A minibinder against a gammaproteobacterial metal-binding protein

A loop methionine, with a glycine on one side and a proline on the other, was the landmark of this site on a metal-binding protein from Gammaproteobacteria. Around it lay more methionines and several cysteines, mostly in loops as well. The binder was a helical miniprotein of 71 residues.

Target sequence: MVFQRFIDAIGSLAISFLLISHTAYASSTPSPVAAADKPIQLAVYKSPTCGCCEEWISHLQSHGLKSTIHHPDDLNAIKNRYRISPQYQSCHTAVSPDGYVFEGHIPAPVITRFLAEKPRGAIGLAVPGMPVGSPGMEMGERFTPYDVLLLKSDGSSEVYIRITSLTQTF

Starting binder sequence: SSEYFRKFLEKMDLAEQRLFLGDMLTYFAEQGDRRAMEELVEFMREYYKNADAAGQALYREMLEMYLRAIQ

The predicted pose of the binder on its target:
């Protein structure tokens, strides 16, 4: 009963705009993924016991991204090496072969899009924290809107893409 | 449902629980949803009441975040 009210409170703030589904007009123009025979491969750094990280890795695989899994003794040292400020941090850090960082539960299609674009001055992407409904954080139909942030080399960020529903296409 | 949320938390270690619950509390604070914050803190009190010292320390940290947010 008490927990039902927590779920309702989350739903009331996020779901009370059921008619806002008209605002889910994300860009739908697909770009060709790189035609190379080599799939995108990420080095994923996580705690050995991170279950939601493992579900995020499964999400990557289902979208054609490969990963190698690393269990560093000091995950914070990895985050510091890649200059991920505390406000952007999540439970895992992924790194592309050319050194872009992907912090947290980022949707795989967004990673693929970013690596095709390689925006000037960007060091990577972040989804801070562990938003409900992000990849690896699925909780039935519950969803908290979140931003995928573009991390810049000067330590600042900007919104790369806003995620507003479980069914958002890219 | 509360059973589904408990099962979700049980798959997390304490570091993940801290990050996840802290993120939820921060989200509710940013929304000005004091009721949701109070209900989350009440849930955590029950969830961690029989936890070891590390789990009870996590609860105290979340409670301090809540108290700071409502000042």
């Amino acid at each position: 009963m008490v927990f039902q009210r927590f779920i309702d409170a989350i739903g009331s703030l996020a779901i009370s705009f059921l008619l806002i589904s008209h605002t889910a007009y994300a860009s739908s123009t697909p770009s060709p993924v790189a035609a190379a025979d080599k799939p995108i491969q990420l080095a994923v750094y996580k705690s050995p016991t991170c279950g939601c990280c493992e579900e995020w890795i499964s999400h990557l695989q289902s979208h054609g991204l490969k990963s190698t899994i690393h269990h560093p003794d000091d995950l914070n040292a990895i985050k510091n090496r890649y200059r991920i400020s505390p406000q952007y941090q999540s439970c895992h850090t992924a790194v592309s072969p050319d050194g872009y960082v992907f912090e947290g539960h980022i949707p795989a299609p967004v990673i693929t899009r970013f690596l095709a674009e390689k925006p000037r001055g960007a060091i990577g992407l972040a989804v801070p924290g562990m938003p409900v409904g992000s990849p690896g954080m699925e909780m039935g139909e519950r969803f908290t809107p979140y931003d995928v942030l573009l991390l810049k080399s000067d330590g600042s960020s900007e919104v790369y893409i806003r995620i507003t529903s479980l069914t958002q296409t890219f | 449902s509360s059973e589904y949320f408990r099962k979700f938390l049980e798959k997390m270690d304490l570091a993940e629980q801290r990050l996840f619950l802290g993120d939820m509390l921060t989200y509710f604070a940013e929304q000005g949803d004091r009721r949701a914050m109070e209900e989350l803190v009440e849930f955590m009190r029950e969830y961690y009441k029989n936890a070891d010292a590390a789990g009870q320390a996590l609860y105290r940290e979340m409670l301090e975040m809540y108290l700071r947010a409502i000042q």

All structures and binding effects here were predicted by computation, and none was measured experimentally.

That methionine was the target's Met130, and in the starting model Glu16 and Leu19 of the binder's second helix lay against it. Further along that helix, Phe20 met the target's Val132 and Met137, Asp23 met Gly129, and Tyr27 met Thr144. From the binder's first helix, Tyr4, Phe5 and Phe8 gathered around the target's Met139. Each step began from the best design so far, the parent, and was judged against it.

Bearing the Leu19Thr/Leu40Gln substitutions, the binder was predicted to bind the target less strongly. Leu19 had rested against the target's Ser90, Cys91 and Met130, while Leu40, in the third helix, had no lasting contact with the target. The variant could not be placed reliably, so its contacts were unknown. Both changes swapped leucine for something more polar, which may have cost packing at the interface or within the binder. The starting design remained the parent.

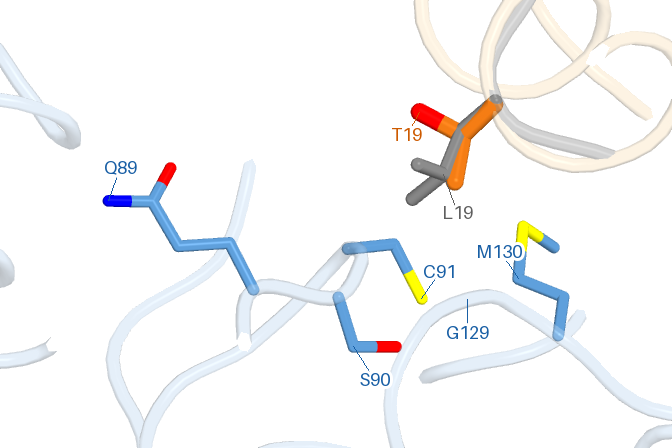
Leu19Thr laid onto the parent's pose near target Ser90, Cys91 and Met130, with the old side chain gray, the new one orange and target residues blue. Here and below, any dashes link polar atoms that lie close in one sampled model; the text goes by what most predictions agree on, which may be fewer bonds.

Consider Phe20Val/Glu39Ile, which worsened predicted binding and was dropped. Again the model gave no trustworthy placement. Valine has much less reach than the ring that had covered the target's Val132 and Met137, so lost hydrophobic contact was a likely cause. Glu39, in the third helix, had not engaged the target, though an indirect effect of replacing it could not be excluded.

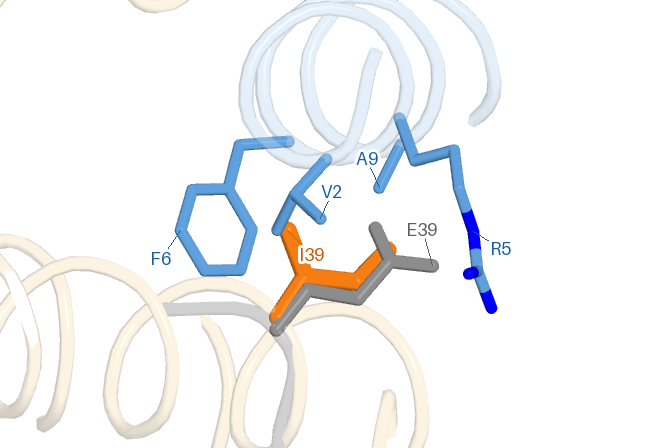
Glu39Ile laid onto the parent's pose, with target Val2, Arg5, Phe6 and Ala9.

The Leu40Tyr variant showed essentially unchanged binding in the prediction and was not kept. Neither leucine nor tyrosine held a contact with the target, which probably explained the indifference. Elsewhere the binder's Met12 picked up the target's Met137, while its Phe5 and Phe43 let go of the target's Phe3.

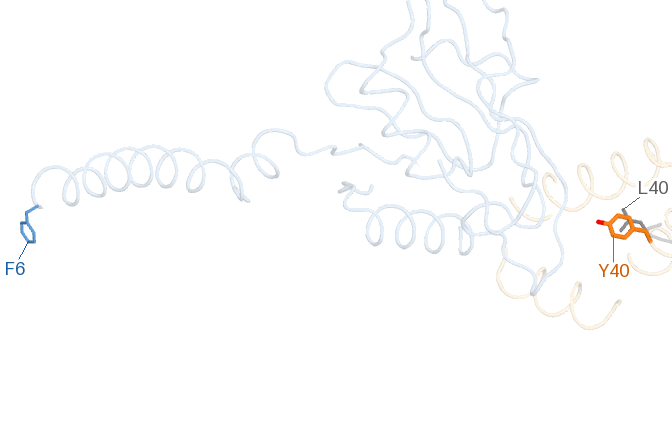
Leu40Tyr, shown with target Phe6.

Introduced into the binder, Asp23Thr gave a computed affinity that was greatly improved. Aspartate had simply leaned on the target's Gly129, whereas threonine hydrogen-bonded to the backbone of Met130 and fitted against Met130 and Pro131. Threonine offers a hydroxyl for the backbone and a methyl for nonpolar neighbours, and it presumably also avoided the cost of burying a charge. The gain came even though the binder's Asp13 lost its packing against target Thr49, and Glu16 its hydrogen bond to the backbone of target Gly51. This variant became the parent.

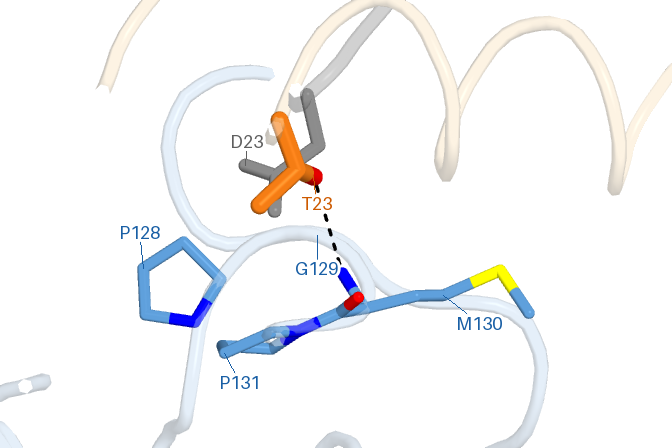
Asp23Thr beside target Pro128, Gly129, Met130 and Pro131.

What Tyr4Ser/Leu40Phe did, basically, was boost predicted binding, and both changes were carried forward. In the parent, Tyr4 only grazed the target's Glu138. With serine there, the binder shifted, position 4 settled against the target's Met139, and Glu16 came away from the target's Met130. Phe40 stayed out of the interface. A smaller side chain may have let the first helix sit more comfortably, or the phenylalanine may have altered the binder's own packing; the step did not separate the two.

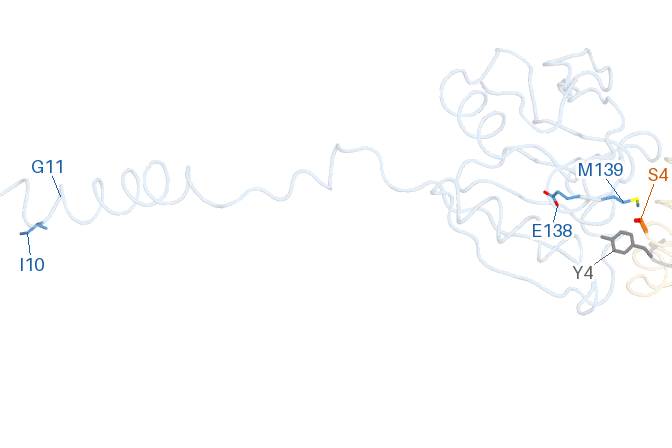
Tyr4Ser, shown with target Glu138 and Met139.

Relative to the parent, Leu19Gly made the modelled interaction far weaker. Where leucine had spanned the target's Ser90, Cys91 and Met130, glycine scarcely reached Met130. The binder moved, its Met12 and Phe20 lost touch with Met130, and its Ser4 left Met139. Because this change came alone, it was good evidence that bulk at position 19 helped seat the whole binder. The leucine was retained.

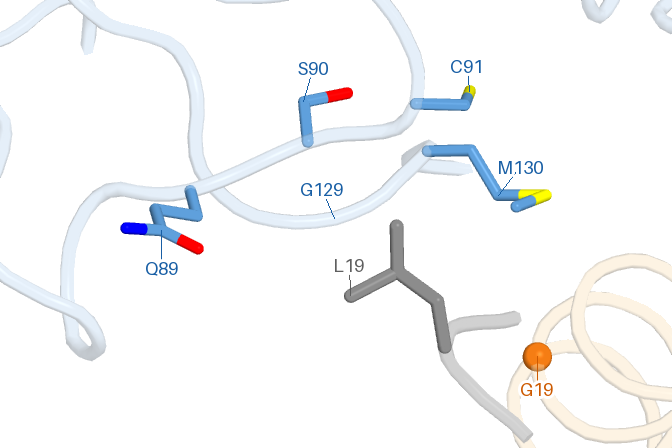
Leu19Gly facing target Ser90, Cys91 and Met130.

With Phe5Tyr/Thr23Phe, the binder was predicted to bind much less strongly, and the parent stood. Tyr5 kept the old ring's contacts with the target's Met139 and Arg142 and added a hydrogen bond to the arginine. Phe23 lay against the target's Pro131 and Thr144 but gave up the hydrogen bond to the Met130 backbone, and the binder's Met12 and Phe20 also parted from Met130. New contacts from Met12 to target Cys52 and from Asp13 to target Thr49 did not compensate. The likelier culprit was the large ring at position 23, which had no hydroxyl to offer.

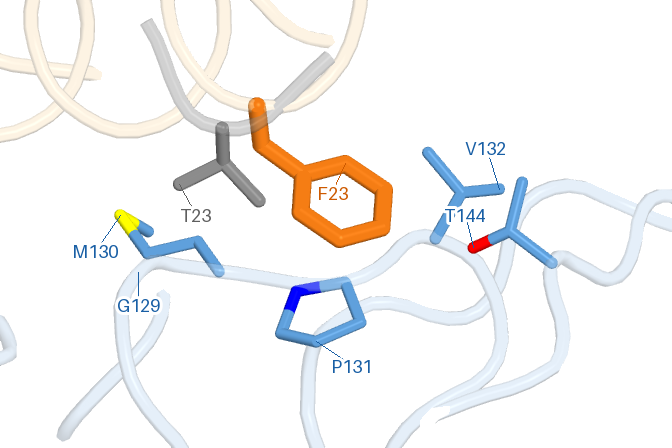
Thr23Phe among target Met130, Pro131, Val132 and Thr144.

Take Phe5Leu/Phe20Tyr, which sharply worsened computed binding and was set aside. Phe5 had lain against the target's Met139 and Arg142, and Phe20 against Met130, Val132 and Met137. No dependable pose emerged for the variant. A hydroxyl pushed into that greasy patch could have lost its water without finding a partner, though removing the ring at position 5 may also have mattered.

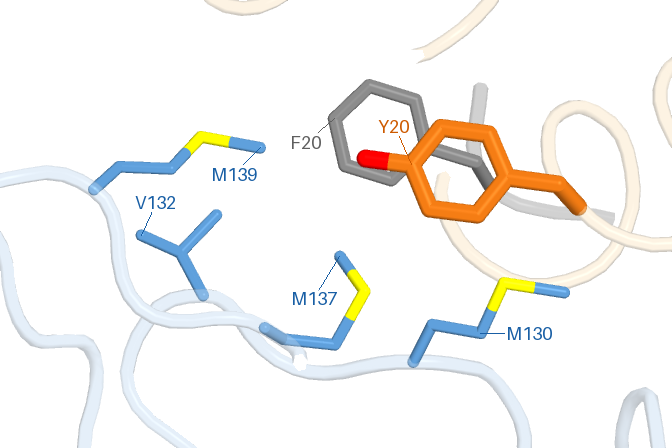
Phe20Tyr, shown with target Met130, Val132, Met137 and Met139.

The Phe5Tyr/Leu19Ile variant showed better predicted binding and became the parent. Ile19 sat against the target's Gly129 and Met130, leaving Ser90 and Cys91, while Tyr5 left Met139 and only brushed Arg142. The gains appeared elsewhere: the binder's Lys11 met the target's Gly51 and formed a hydrogen bond between their backbones, and Glu16 hydrogen-bonded to target Ser47. Against that, Ser4 lost target Met139, and Phe20 lost Met130 and Val132. Isoleucine, equally hydrophobic but branched nearer the backbone, may have reseated the helix, although neither change could be credited alone. Tyrosine was evidently acceptable at position 5, which strengthened the earlier suspicion of Phe23.

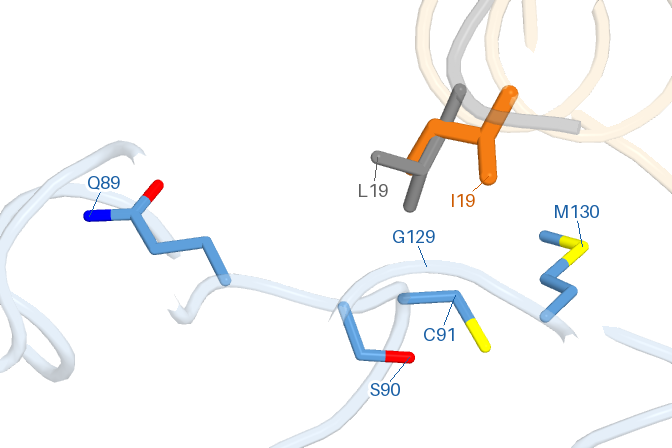
Leu19Ile near target Ser90, Cys91, Gly129 and Met130.

Once introduced, Ser4Glu/Ala15Asp lowered the expected affinity, and neither change was kept. Glu4 reached the target's Met139, which serine did not hold in this parent, and position 15 made no stable contact before or after. Phe20 regained target Met130 and Val132, and Asp13 hydrogen-bonded to target Ser47. However, Glu16 lost Ser47 and Cys91, and Lys11 no longer packed against Gly51. Another carboxylate close to the binder's Asp13 and Glu16 may have unsettled that corner.

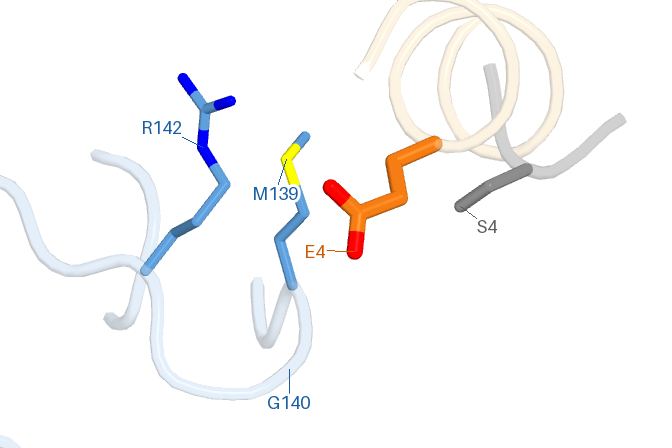
Ser4Glu beside target Met139, Gly140 and Arg142.

What Glu16Lys/Phe20Tyr did was reduce predicted binding severely, leaving the parent in place. Glu16 had hydrogen-bonded to the target's Ser47 and lain along Cys50, Cys91 and Met130, while Phe20 touched Met137. The variant had no credible placement to inspect. Lysine reversed the charge and could not accept a hydrogen bond as glutamate had, but Tyr20 had also appeared in an earlier large loss, so either might have been responsible.

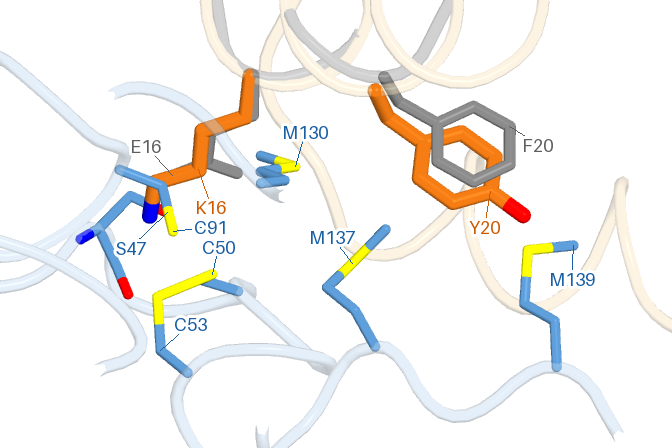
Glu16Lys/Phe20Tyr laid onto the parent's pose, with target Ser47, Cys50, Cys91, Met130 and Met137.

Compared with the parent, Phe8Trp/Phe20Gln made the computed interaction much weaker and was discarded. Both phenylalanines had touched the target's Met137, and Phe8 also touched Met139. The model could not settle on a pose. Flexible methionine side chains pack well against aromatic rings, so a polar glutamine was probably a poor substitute, and tryptophan may have been too large for position 8.

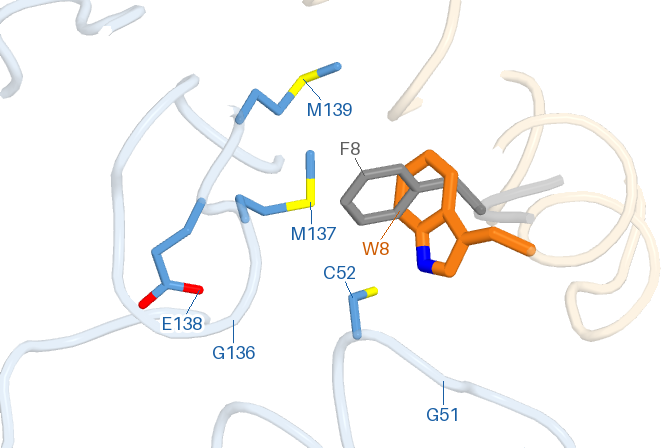
Phe8Trp laid onto the parent's pose, with target Gly51, Cys52, Met137 and Met139.

Carrying Ile19Met/Tyr27Leu, the binder was predicted to bind less strongly, so the parent stayed. Met19 kept the target's Gly129 and Met130 and added Ser90 and Cys91. Leu27 met the target's Pro131 and Thr144, where tyrosine had met Val132 and Arg142. The binder's Met24 gained target Val132, but Phe28 lost Arg142 and Glu16 lost Cys91. The wider reach at position 19 was thus not enough, perhaps because methionine is costly to immobilize or because the ring at position 27 was missed.

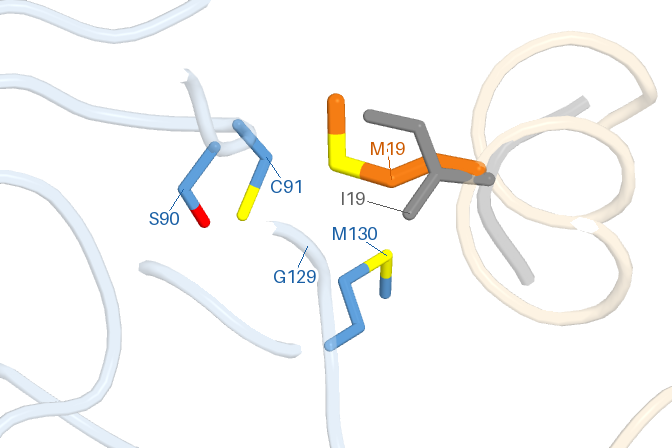
Ile19Met facing target Ser90, Cys91, Gly129 and Met130.

Consider Met24Glu, which improved modelled binding and was carried forward. Methionine at this second-helix position had rested on the target's Met139, whereas glutamate formed a salt bridge with Arg142. The binder's Tyr27 released that arginine and Val132, while Ser4, Ile19 and Phe20 made contact with target Met139, Ser90 and Met130, respectively. The change came alone, and pairing a charge at the edge of the hydrophobic patch was the simplest explanation for its benefit.

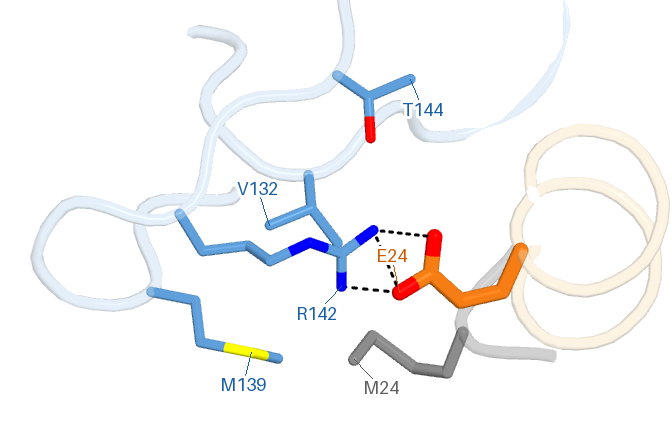
Met24Glu, shown with target Val132, Met139, Arg142 and Thr144.

The Ser4Phe/Glu24Trp variant showed far poorer predicted binding and was not adopted. It could not be positioned with any certainty, but tryptophan could not have kept the salt bridge to the target's Arg142. Phenylalanine also put a large ring where serine had fitted against the target's Met139. Lost charge pairing and crowding were both plausible causes.

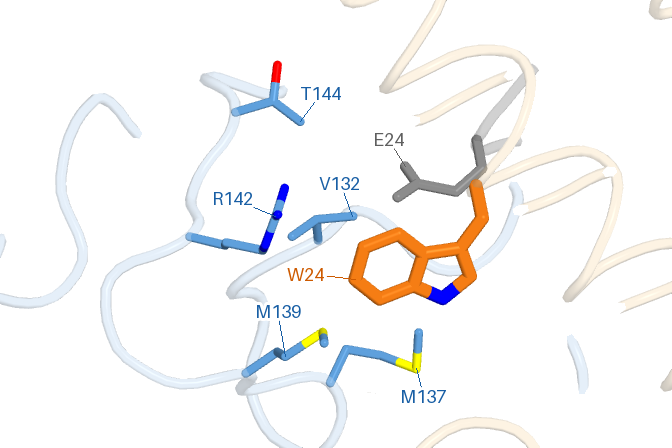
Glu24Trp laid onto the parent's pose, with target Val132, Met139 and Arg142.

The best design overall carried Tyr4Ser/Phe5Tyr/Leu19Ile/Asp23Thr/Met24Glu/Leu40Phe. It was predicted to bind far better than the start, and its interface was modelled with confidence.

Final binder sequence: SSESYRKFLEKMDLAEQRIFLGTELTYFAEQGDRRAMEEFVEFMREYYKNADAAGQALYREMLEMYLRAIQ

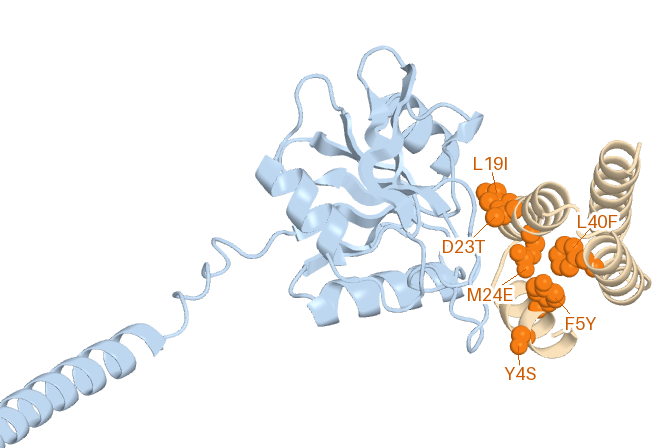
The whole final complex, with the target pale blue, the binder pale orange and the side chains that differ from the start as orange spheres.

Taken together, the predictions favored a binder whose second helix covered the target's Met130 loop with hydrophobic side chains and a few well-placed polar ones. The clearest evidence supported threonine at binder position 23 to bond to the Met130 backbone, glutamate at 24 to pair with the target's Arg142, and a branched hydrophobic residue such as isoleucine or leucine at 19. Paired changes suggested, less firmly, keeping phenylalanines at 8 and 20 against the target's methionines, glutamate at 16 for Ser47, and tyrosine at 27. Serine at 4 and tyrosine at 5 suited the edge by the target's Met139 and Arg142, while position 40 had no direct role. The predictions disfavored glycine at 19 and, with the blame less certain, a polar residue there, a smaller or more polar one at 20, a positive charge at 16, and bulky aromatic rings at 23 or 24.